# Fitting a minibinder to a reaction center cytochrome subunit

How can a small protein cover exposed aromatic and aliphatic side chains while also satisfying the charged groups among them? That is the problem posed by this site on the photosynthetic reaction center cytochrome c subunit of an Acidobacteriota bacterium. Every structure and binding outcome here is a computed prediction, and nothing is measured in an assay.

Target: MRLALVSGLALLLGCSGSAPPPRTAAASAEPANTPTSVAPDATPTAPRAALLQNPNQEFNDRVATAIADRIAGRENEPAEQVFRNIQSLKGTAAGRLVRIMNMGYSRALGVSCYHCHVSHDYSSDDKRQKRAAREMIAMNKTINDRLRSLQNLEGKPEEKFVNCTTCHRGQVDPNAGLQ

Starting 70-residue minibinder: MKEDSPENVIFGEYEKLYKRAKKVIKKFGLSEKDLKDFMKFMDDKIGKNPELLGKATDEQLEEFVKEFLQ

A model of the two together, with the target as the first chain:
């Protein structure tokens, strides 16, 4: 599993804010295990510190760990075979889906798991926020498809991408604090 | 896994809160029909502060019932 390090991701998620691609991560990599947010020497500038202060992160980590423990041995199965009502992330390994929800979505918006999920029934679509997240995921895919088709940017097309953090920066309303 | 969804790791804590809320709303003259609506109101509070599932005091629940009735 650790193989997936610079998650094509840097490649697929490559709004270069995260890292110049100096091949420092020779392995094609883990997407969410990004940018040096945990790497000691490359202290992020103030924006990263603001983004990463999700007050719910400790709680979300406990939930994610509890789910990961329950699916031990099935982490590499497609998520829709392990969890109920998977729509946007079909085909994603179950263990990776949990990491995406914790580190890709909830942290990006600065919310708890229960902002989007009914706490006693994750498969429920009753919360508007869960339904909106599916729409946002679809929109993000469209943006990235378009971004990779641009002809006049520096760098390799496959390294260009945006993700939830790009717009939301730790807040539900991406415009918060910009006015 | 079709029979049980492993992601519902907090279901037991939710059931405990539901039972406590049932007792609390009776102090305000509310029925079991109102309990469903109150718990939906609580879902929004839990979304903003998930620790309420395990750490809400009965006094906090009473304050939430008062807010719910406004």
């Amino acid at each position: 599993m650790r193989l997936a390090l610079v998650s094509g991701l840097a490649l697929l998620l490559g709004c270069s804010g995260s890292a110049p691609p100096p091949r420092t991560a020779a392995a094609s990599a883990e997407p969410a295990n990004t940018p040096t947010s945990v790497a000691p020497d490359a202290t992020p500038t103030a924006p990263r510190a603001a983004l990463l202060q999700n007050p719910n992160q400790e709680f979300n980590d406990r939930v994610a760990t509890a789910i990961a423990d329950r699916i031990a041995g099935r982490e590499n199965e497609p998520a829709e075979q392990v969890f109920r009502n998977i729509q946007s992330l079909k085909g994603t390994a179950a263990g990776r889906l949990v990491r995406i929800m914790n580190m890709g979505y909830s942290r990006a918006l600065g919310v708890s798991c229960y902002h989007c999920h009914v706490s006693h029934d994750y498969s429920s679509d009753d919360k508007r926020q869960k339904r909106a997240a599916r729409e946002m995921i679809a929109m993000n895919k469209t943006i990235n498809d378009r971004l990779r088709s641009l002809q006049n940017l520096e760098g390799k097309p496959e390294e260009k991408f945006v993700n939830c953090t790009t717009c939301h920066r730790g807040q539900v309303d991406p415009n918060a604090g910009l006015q | 896994m079709k029979e049980d969804s492993p992601e519902n790791v907090i279901f037991g804590e939710y059931e405990k809160l539901y039972k406590r809320a049932k007792k609390v709303i009776k102090k305000f003259g509310l029925s079991e029909k109102d309990l469903k609506d109150f718990m939906k109101f609580m879902d929004d509070k839990i979304g903003k502060n998930p620790e309420l599932l395990g750490k809400a005091t009965d006094e906090q629940l009473e304050e939430f019932v008062k807010e719910f009735l406004q």

Each design is built on and compared with the reference, the best design up to that point. Replaced residues belong to the binder, and the residues they contact belong to the target.

## Design 1: Leu53Ile

Q: Leu53, in the third helix, packs against target Tyr114. Does Leu53Ile loosen the binder's hold?

A: No, the predicted hold becomes much firmer, and this is the new reference. Ile53 only grazes Ser119, while binder Glu51 gains packing against Phe59. These contacts do little to explain so large a gain.

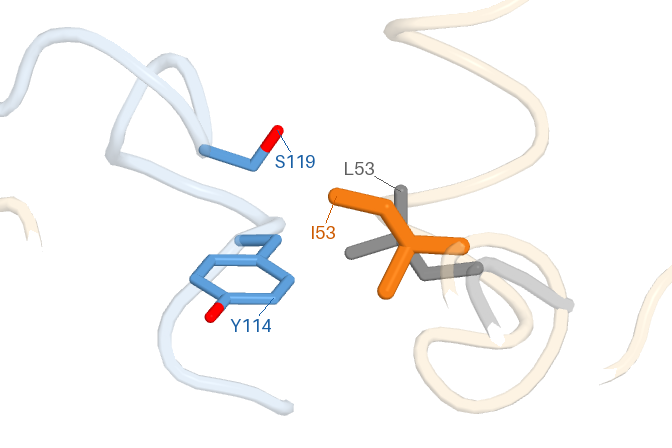
Leu53Ile near target Tyr114 and Ser119, with the old side chain gray, the new one orange and target residues blue. Here and below, any dashes link polar atoms that lie close in one sampled model; the text goes by what most predictions agree on, which may be fewer bonds.

## Design 2: Tyr14Trp and Gly47Tyr

Q: Tyr14, in the first helix, rests on His120, and the backbone of Gly47, in the second, hydrogen-bonds to Ser112. Which way does binding move with Tyr14Trp and Gly47Tyr?

A: Sharply downward in the prediction, with no reliable binding arrangement. Both replacements add bulk, so crowding is plausible, but neither can be singled out.

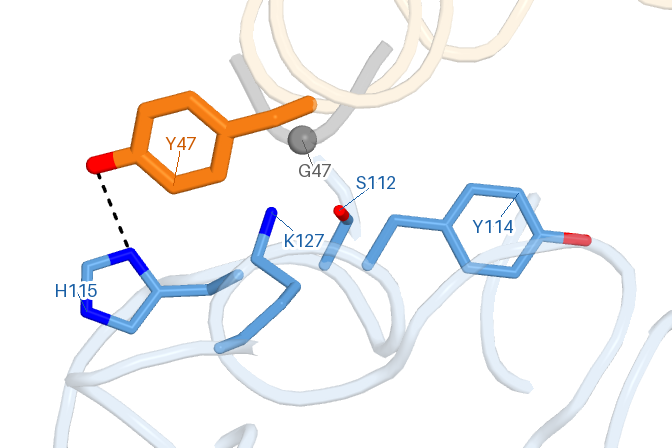
Gly47Tyr with target Ser112, Tyr114, His115 and Lys127.

## Design 3: Lys2Thr, Phe11Ile and Pro50Ile

Q: Lys2 lies against Arg84, Phe11 against His120, and Pro50 against Phe59, Ser112 and Tyr114. True or false: Lys2Thr, Phe11Ile and Pro50Ile together cost binding.

A: True, much of the predicted binding is lost. The binder cannot be placed with confidence, leaving no contacts to show why.

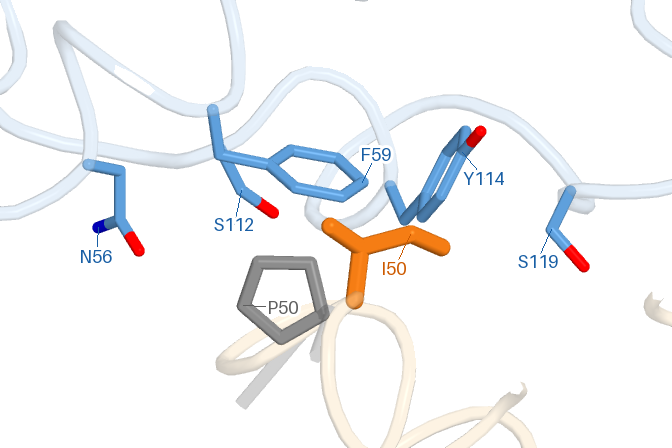
Pro50Ile, overlaid on the reference pose, near target Phe59, Ser112 and Tyr114.

## Design 4: Pro50Ile

Q: Pro50 meets Phe59, Ser112 and Tyr114 from the third helix. Does Pro50Ile alone compromise recognition?

A: Yes, predicted recognition suffers badly. Ile50 keeps those partners and adds Asn56, but binder Ile10 leaves Tyr114 and Ser119, and binder Asp43 loses its hydrogen bond to Lys127. Proline's rigid ring may set a backbone shape that distant contacts depend on.

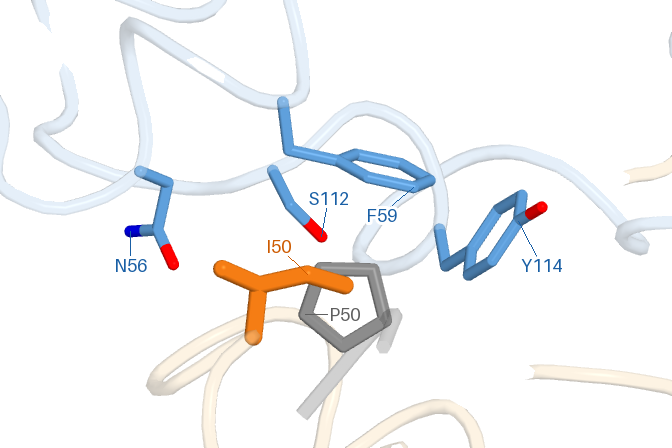
Pro50Ile with target Asn56, Phe59, Ser112 and Tyr114.

## Design 5: Asp4Asn, Asn8Ser and Pro50Trp

Q: In the opening loop, Asp4 forms a salt bridge with Arg84, and Asn8 touches Asp121 and hydrogen-bonds to the Tyr122 backbone. Pro50 sits on Phe59, Ser112 and Tyr114. Is the Asp4Asn, Asn8Ser, Pro50Trp variant better, worse or the same?

A: Far worse, as modelled. Asn4 and Ser8 end up by Arg70, and Trp50 adds a hydrogen bond to Asn56, while binder Ile10 again loses its partners. The lost charge, loop anchor and proline could each contribute.

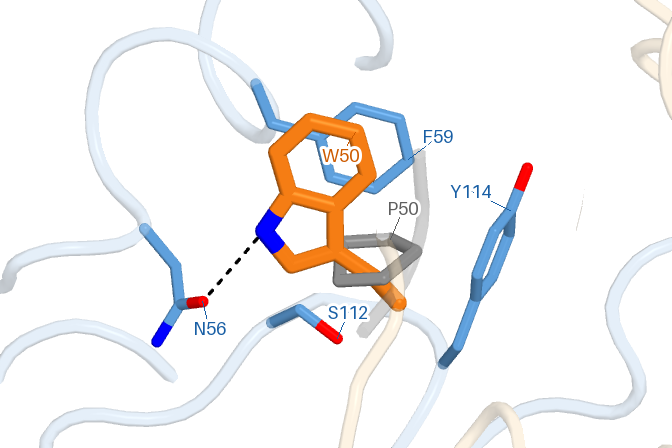
Pro50Trp with target Asn56, Phe59, Ser112 and Tyr114.

## Design 6: Glu51Trp

Q: Glu51, in the third helix, touches Phe59 and forms a salt bridge with Arg62. Does Glu51Trp weaken the hold?

A: No, the predicted hold is about the same, and the reference stays. Trp51 lies against Glu58, Phe59 and Arg62, so broader packing apparently offsets the lost salt bridge.

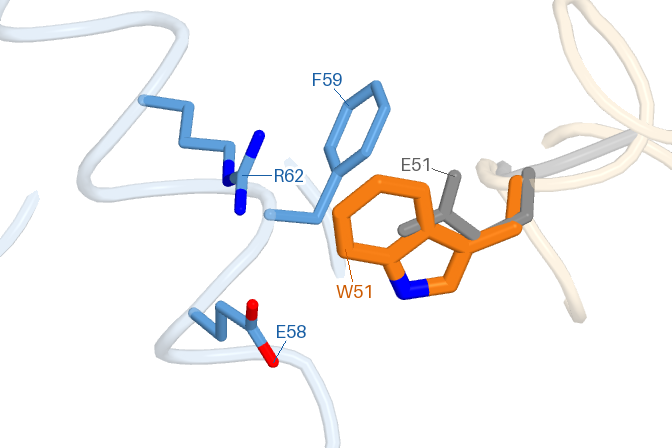
Glu51Trp with target Glu58, Phe59 and Arg62.

## Design 7: Lys2Arg, Pro6Asp and Asp44Asn

Q: Lys2 touches Arg84, Pro6 nestles against Arg70, Ile71 and Phe83, and Asp44 just brushes Lys127. In which direction do Lys2Arg, Pro6Asp and Asp44Asn shift binding?

A: Predicted binding deteriorates greatly, and no dependable pose emerges. A carboxylate beside nonpolar Ile71 and Phe83 is a reasonable suspect, though Pro6Asp is not tested alone.

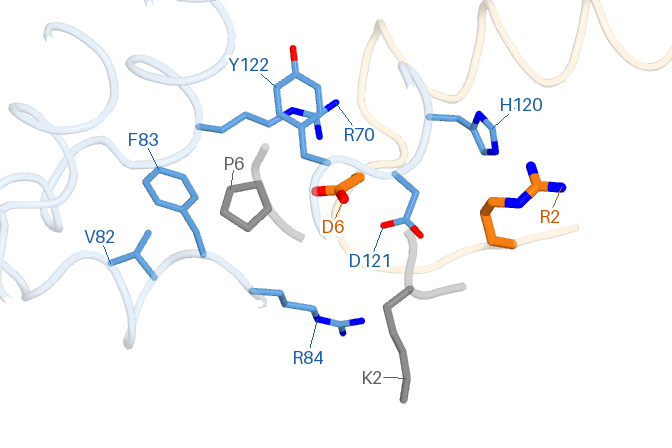
Pro6Asp and Lys2Arg, overlaid on the reference pose, near target Arg70, Phe83 and Arg84.

## Design 8: Ile10Leu, Tyr14His and Pro50Trp

Q: Ile10 contacts Tyr114 and Ser119, Tyr14 contacts His120, and Pro50 contacts Phe59, Ser112 and Tyr114. True or false: Ile10Leu, Tyr14His and Pro50Trp sacrifice binding.

A: True, and the computed loss is large. Leu10 scarcely reaches Tyr114, His14 moves onto it, and Trp50 packs only against Phe59, with a backbone hydrogen bond to Asn56. Together they seem to disturb the fit around Tyr114.

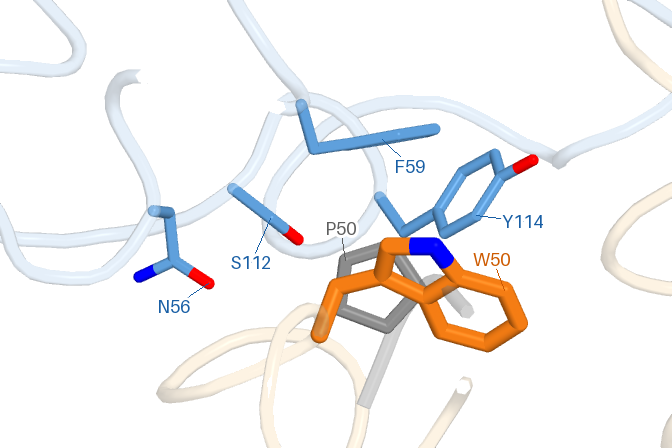
Pro50Trp among target Asn56, Phe59, Ser112 and Tyr114.

## Design 9: Met1Gln, Glu7Ala and Glu51Pro

Q: Met1 has no stable partner. Glu7 lies against Phe83 and Tyr122 and hydrogen-bonds to the Arg84 backbone, while Glu51 meets Phe59 and Arg62. Do Met1Gln, Glu7Ala and Glu51Pro impair recognition?

A: Yes, severely in the prediction, which finds no convincing placement. Alanine cannot make glutamate's side-chain hydrogen bond, and a second proline may distort the third helix; either could matter.

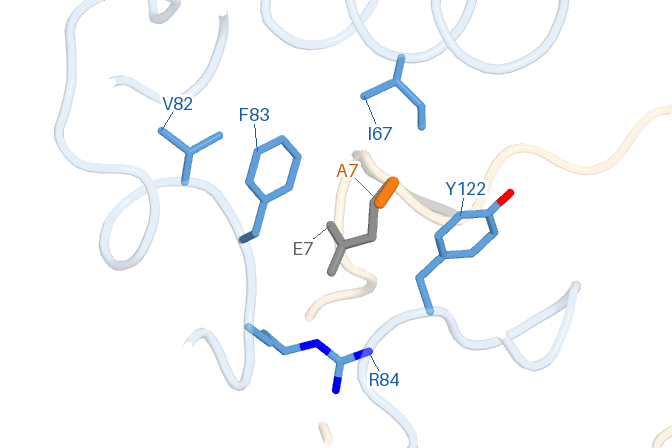
Glu7Ala with target Ile67, Phe83, Arg84 and Tyr122.

## Design 10: Tyr14Leu

Q: Tyr14 rests on His120. Is Tyr14Leu better than, worse than or level with the reference?

A: It is predicted to be far worse, with no trustworthy pose. Tyrosine's particular size and flat ring probably matter, since designs carrying the other aromatics tried here also fare poorly, albeit with additional replacements.

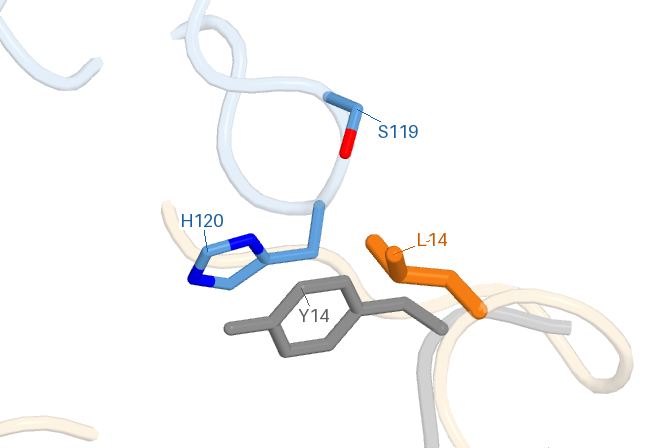
Tyr14Leu, overlaid on the reference pose, near target Ser119 and His120.

## Design 11: Phe11Leu, Glu51Trp and Glu63Lys

Q: Phe11 touches His120, Glu51 touches Phe59 and Arg62, and Glu63, in the fourth helix, has no lasting target contact. Do Phe11Leu, Glu51Trp and Glu63Lys reduce the hold?

A: No, the modelled hold is firmer, and all three enter the reference. Leu11 keeps His120, Trp51 covers Glu58, Phe59 and Arg62, and Lys63 finds no steady partner. Glu51Trp alone is neutral, so the gain presumably needs at least one of the others.

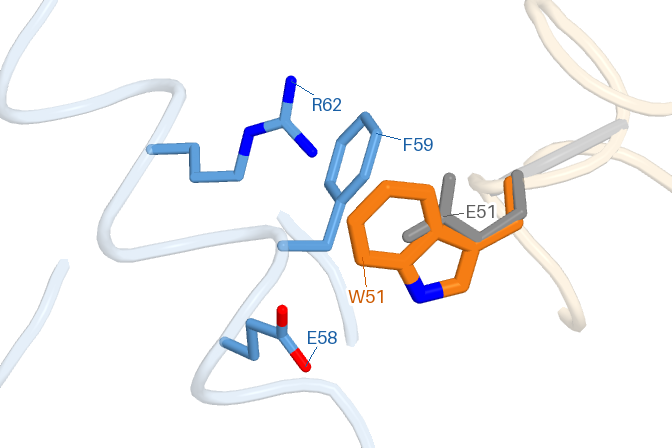
Glu51Trp beside target Glu58, Phe59 and Arg62.

## Design 12: Ile46Val

Q: Ile46, in the second helix, leans on Tyr114. Which way does Ile46Val move binding?

A: Downward, according to the prediction. Val46 still touches Tyr114, but binder Ile53, which reaches that ring in the current reference, no longer does. Removing one carbon may loosen this nonpolar cluster.

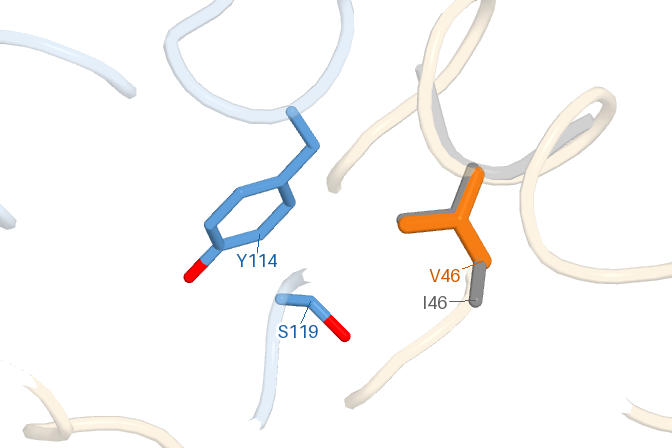
Ile46Val with target Tyr114 and Ser119.

## Design 13: Glu7Gln, Pro50Ile and Ile53Leu

Q: Glu7 engages Phe83, Arg84 and Tyr122, Pro50 engages Phe59, Ser112 and Tyr114, and Ile53 touches Tyr114. True or false: Glu7Gln, Pro50Ile and Ile53Leu cost binding.

A: True, predicted binding falls steeply. The binder shifts, Gln7 makes only glancing contacts, Ile50 adds Asn56, and Leu53 has no steady partner. Binder Pro6 leaves Ile71 and Phe83. Earlier comparisons disfavor both Ile50 and Leu53, so Gln7 cannot be judged separately.

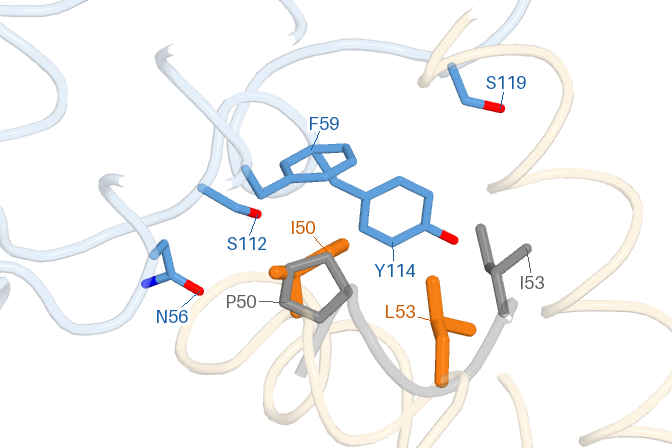
Pro50Ile and Ile53Leu with target Asn56, Phe59, Tyr114 and Ser119.

## Design 14: Asp4Glu and Ile10Ser

Q: Asp4 pairs with Arg84, and Ile10, at the end of the opening loop, packs against Tyr114 and Ser119. Do Asp4Glu and Ile10Ser compromise recognition?

A: No, predicted recognition improves, and both join the reference. Glu4 keeps the salt bridge and also packs against Arg84, Ser10 hydrogen-bonds to Tyr114, and binder Glu3 pairs with Arg70. These gains apparently outweigh packing lost by binder Leu11, Pro50 and Ile53, though neither replacement can claim the credit alone.

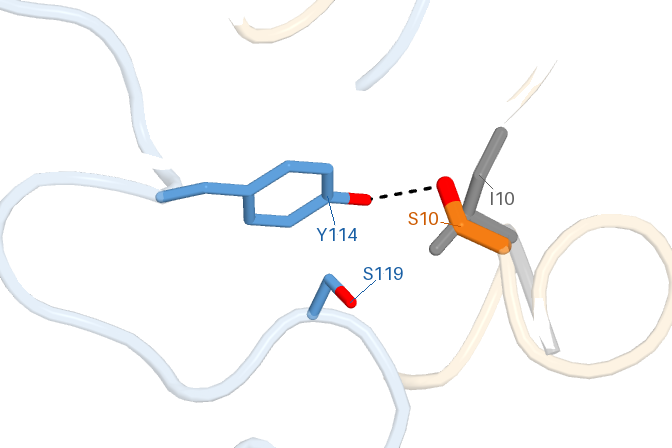
Ile10Ser with target Tyr114 and Ser119.

## Design 15: Ile53Asn

Q: Ile53 now only skims Phe59 and Ser119. Is Ile53Asn better, worse or the same?

A: Worse in the prediction, although Asn53 hydrogen-bonds to Tyr114 and Ser119. Those bonds may not repay stripping water from an amide. Since leucine also trails isoleucine, shape probably matters as well as polarity.

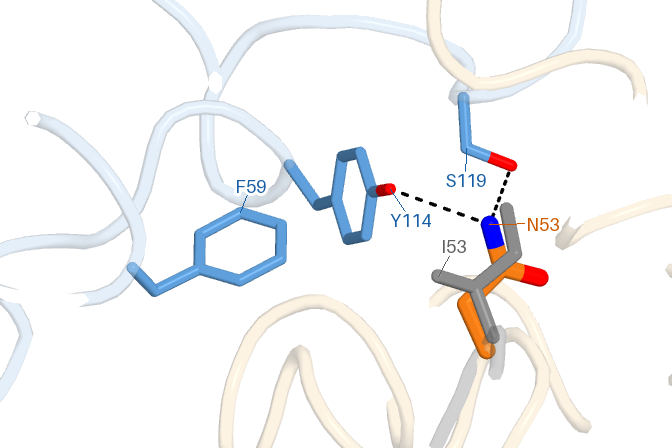
Ile53Asn with target Phe59, Tyr114 and Ser119.

## Design 16: Gly47Lys

Q: The Gly47 backbone hydrogen-bonds to Ser112. Does Gly47Lys loosen the hold?

A: Yes, the predicted hold is greatly reduced. Lys47 packs against His115 in place of that bond, and binder Glu3 loses Arg70. As with tyrosine here, a large side chain may obstruct the backbone's close approach.

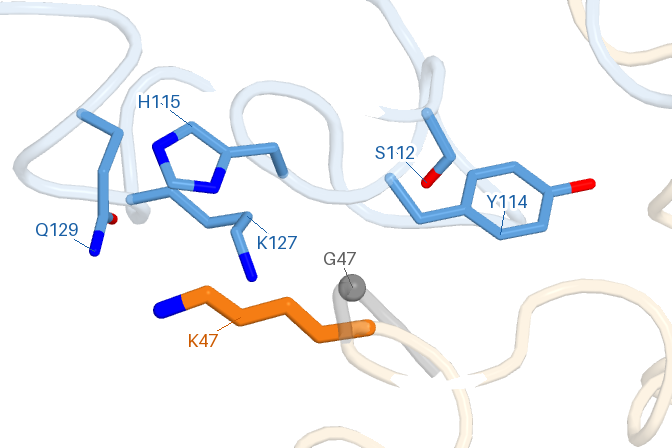
Gly47Lys with target Ser112, Tyr114, His115 and Lys127.

## The best design

Design 14 is the best overall, with a confidently modelled interface and predicted binding far better than at the start. It carries Asp4Glu, Ile10Ser, Phe11Leu, Glu51Trp, Leu53Ile and Glu63Lys.

Final sequence: MKEESPENVSLGEYEKLYKRAKKVIKKFGLSEKDLKDFMKFMDDKIGKNPWLIGKATDEQLEKFVKEFLQ

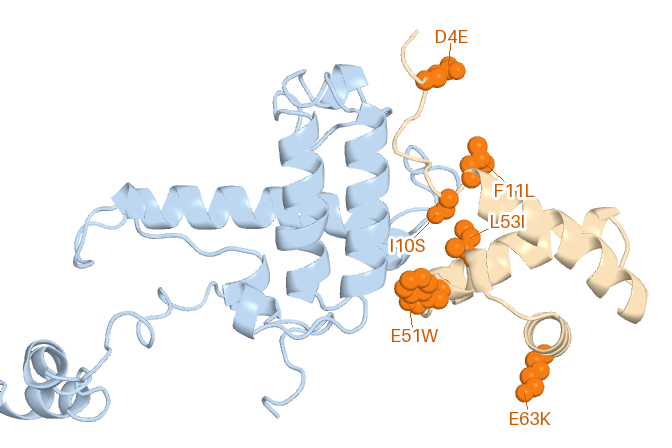
The final complex, with the target pale blue, the binder pale orange and side chains that differ from the start as orange spheres.

## What this target wants

The predictions favor an opening loop with acidic side chains at binder positions 3 and 4, facing target Arg70 and Arg84. Binder Pro6 and Val9 cover the nonpolar patch that includes target Ile67, Ile71 and Phe83, while binder Glu7 and Asn8 hydrogen-bond to the target backbone. Support for these loop residues comes from contacts and combined replacements only.

Around target Tyr114, the predictions favor isoleucine at binder positions 46 and 53, glycine at 47 and rigid proline at 50, and they accommodate a small hydroxyl at 10. Target His120 is best met by tyrosine at 14. Position 51 accepts either glutamate or tryptophan against target Phe59 and Arg62.

The predictions argue against replacing Pro50 or Tyr14, adding bulk at 47, shortening Ile46 or putting an amide at 53. Extra local contacts can accompany weaker predicted binding, so each replacement has to be judged across the whole interface.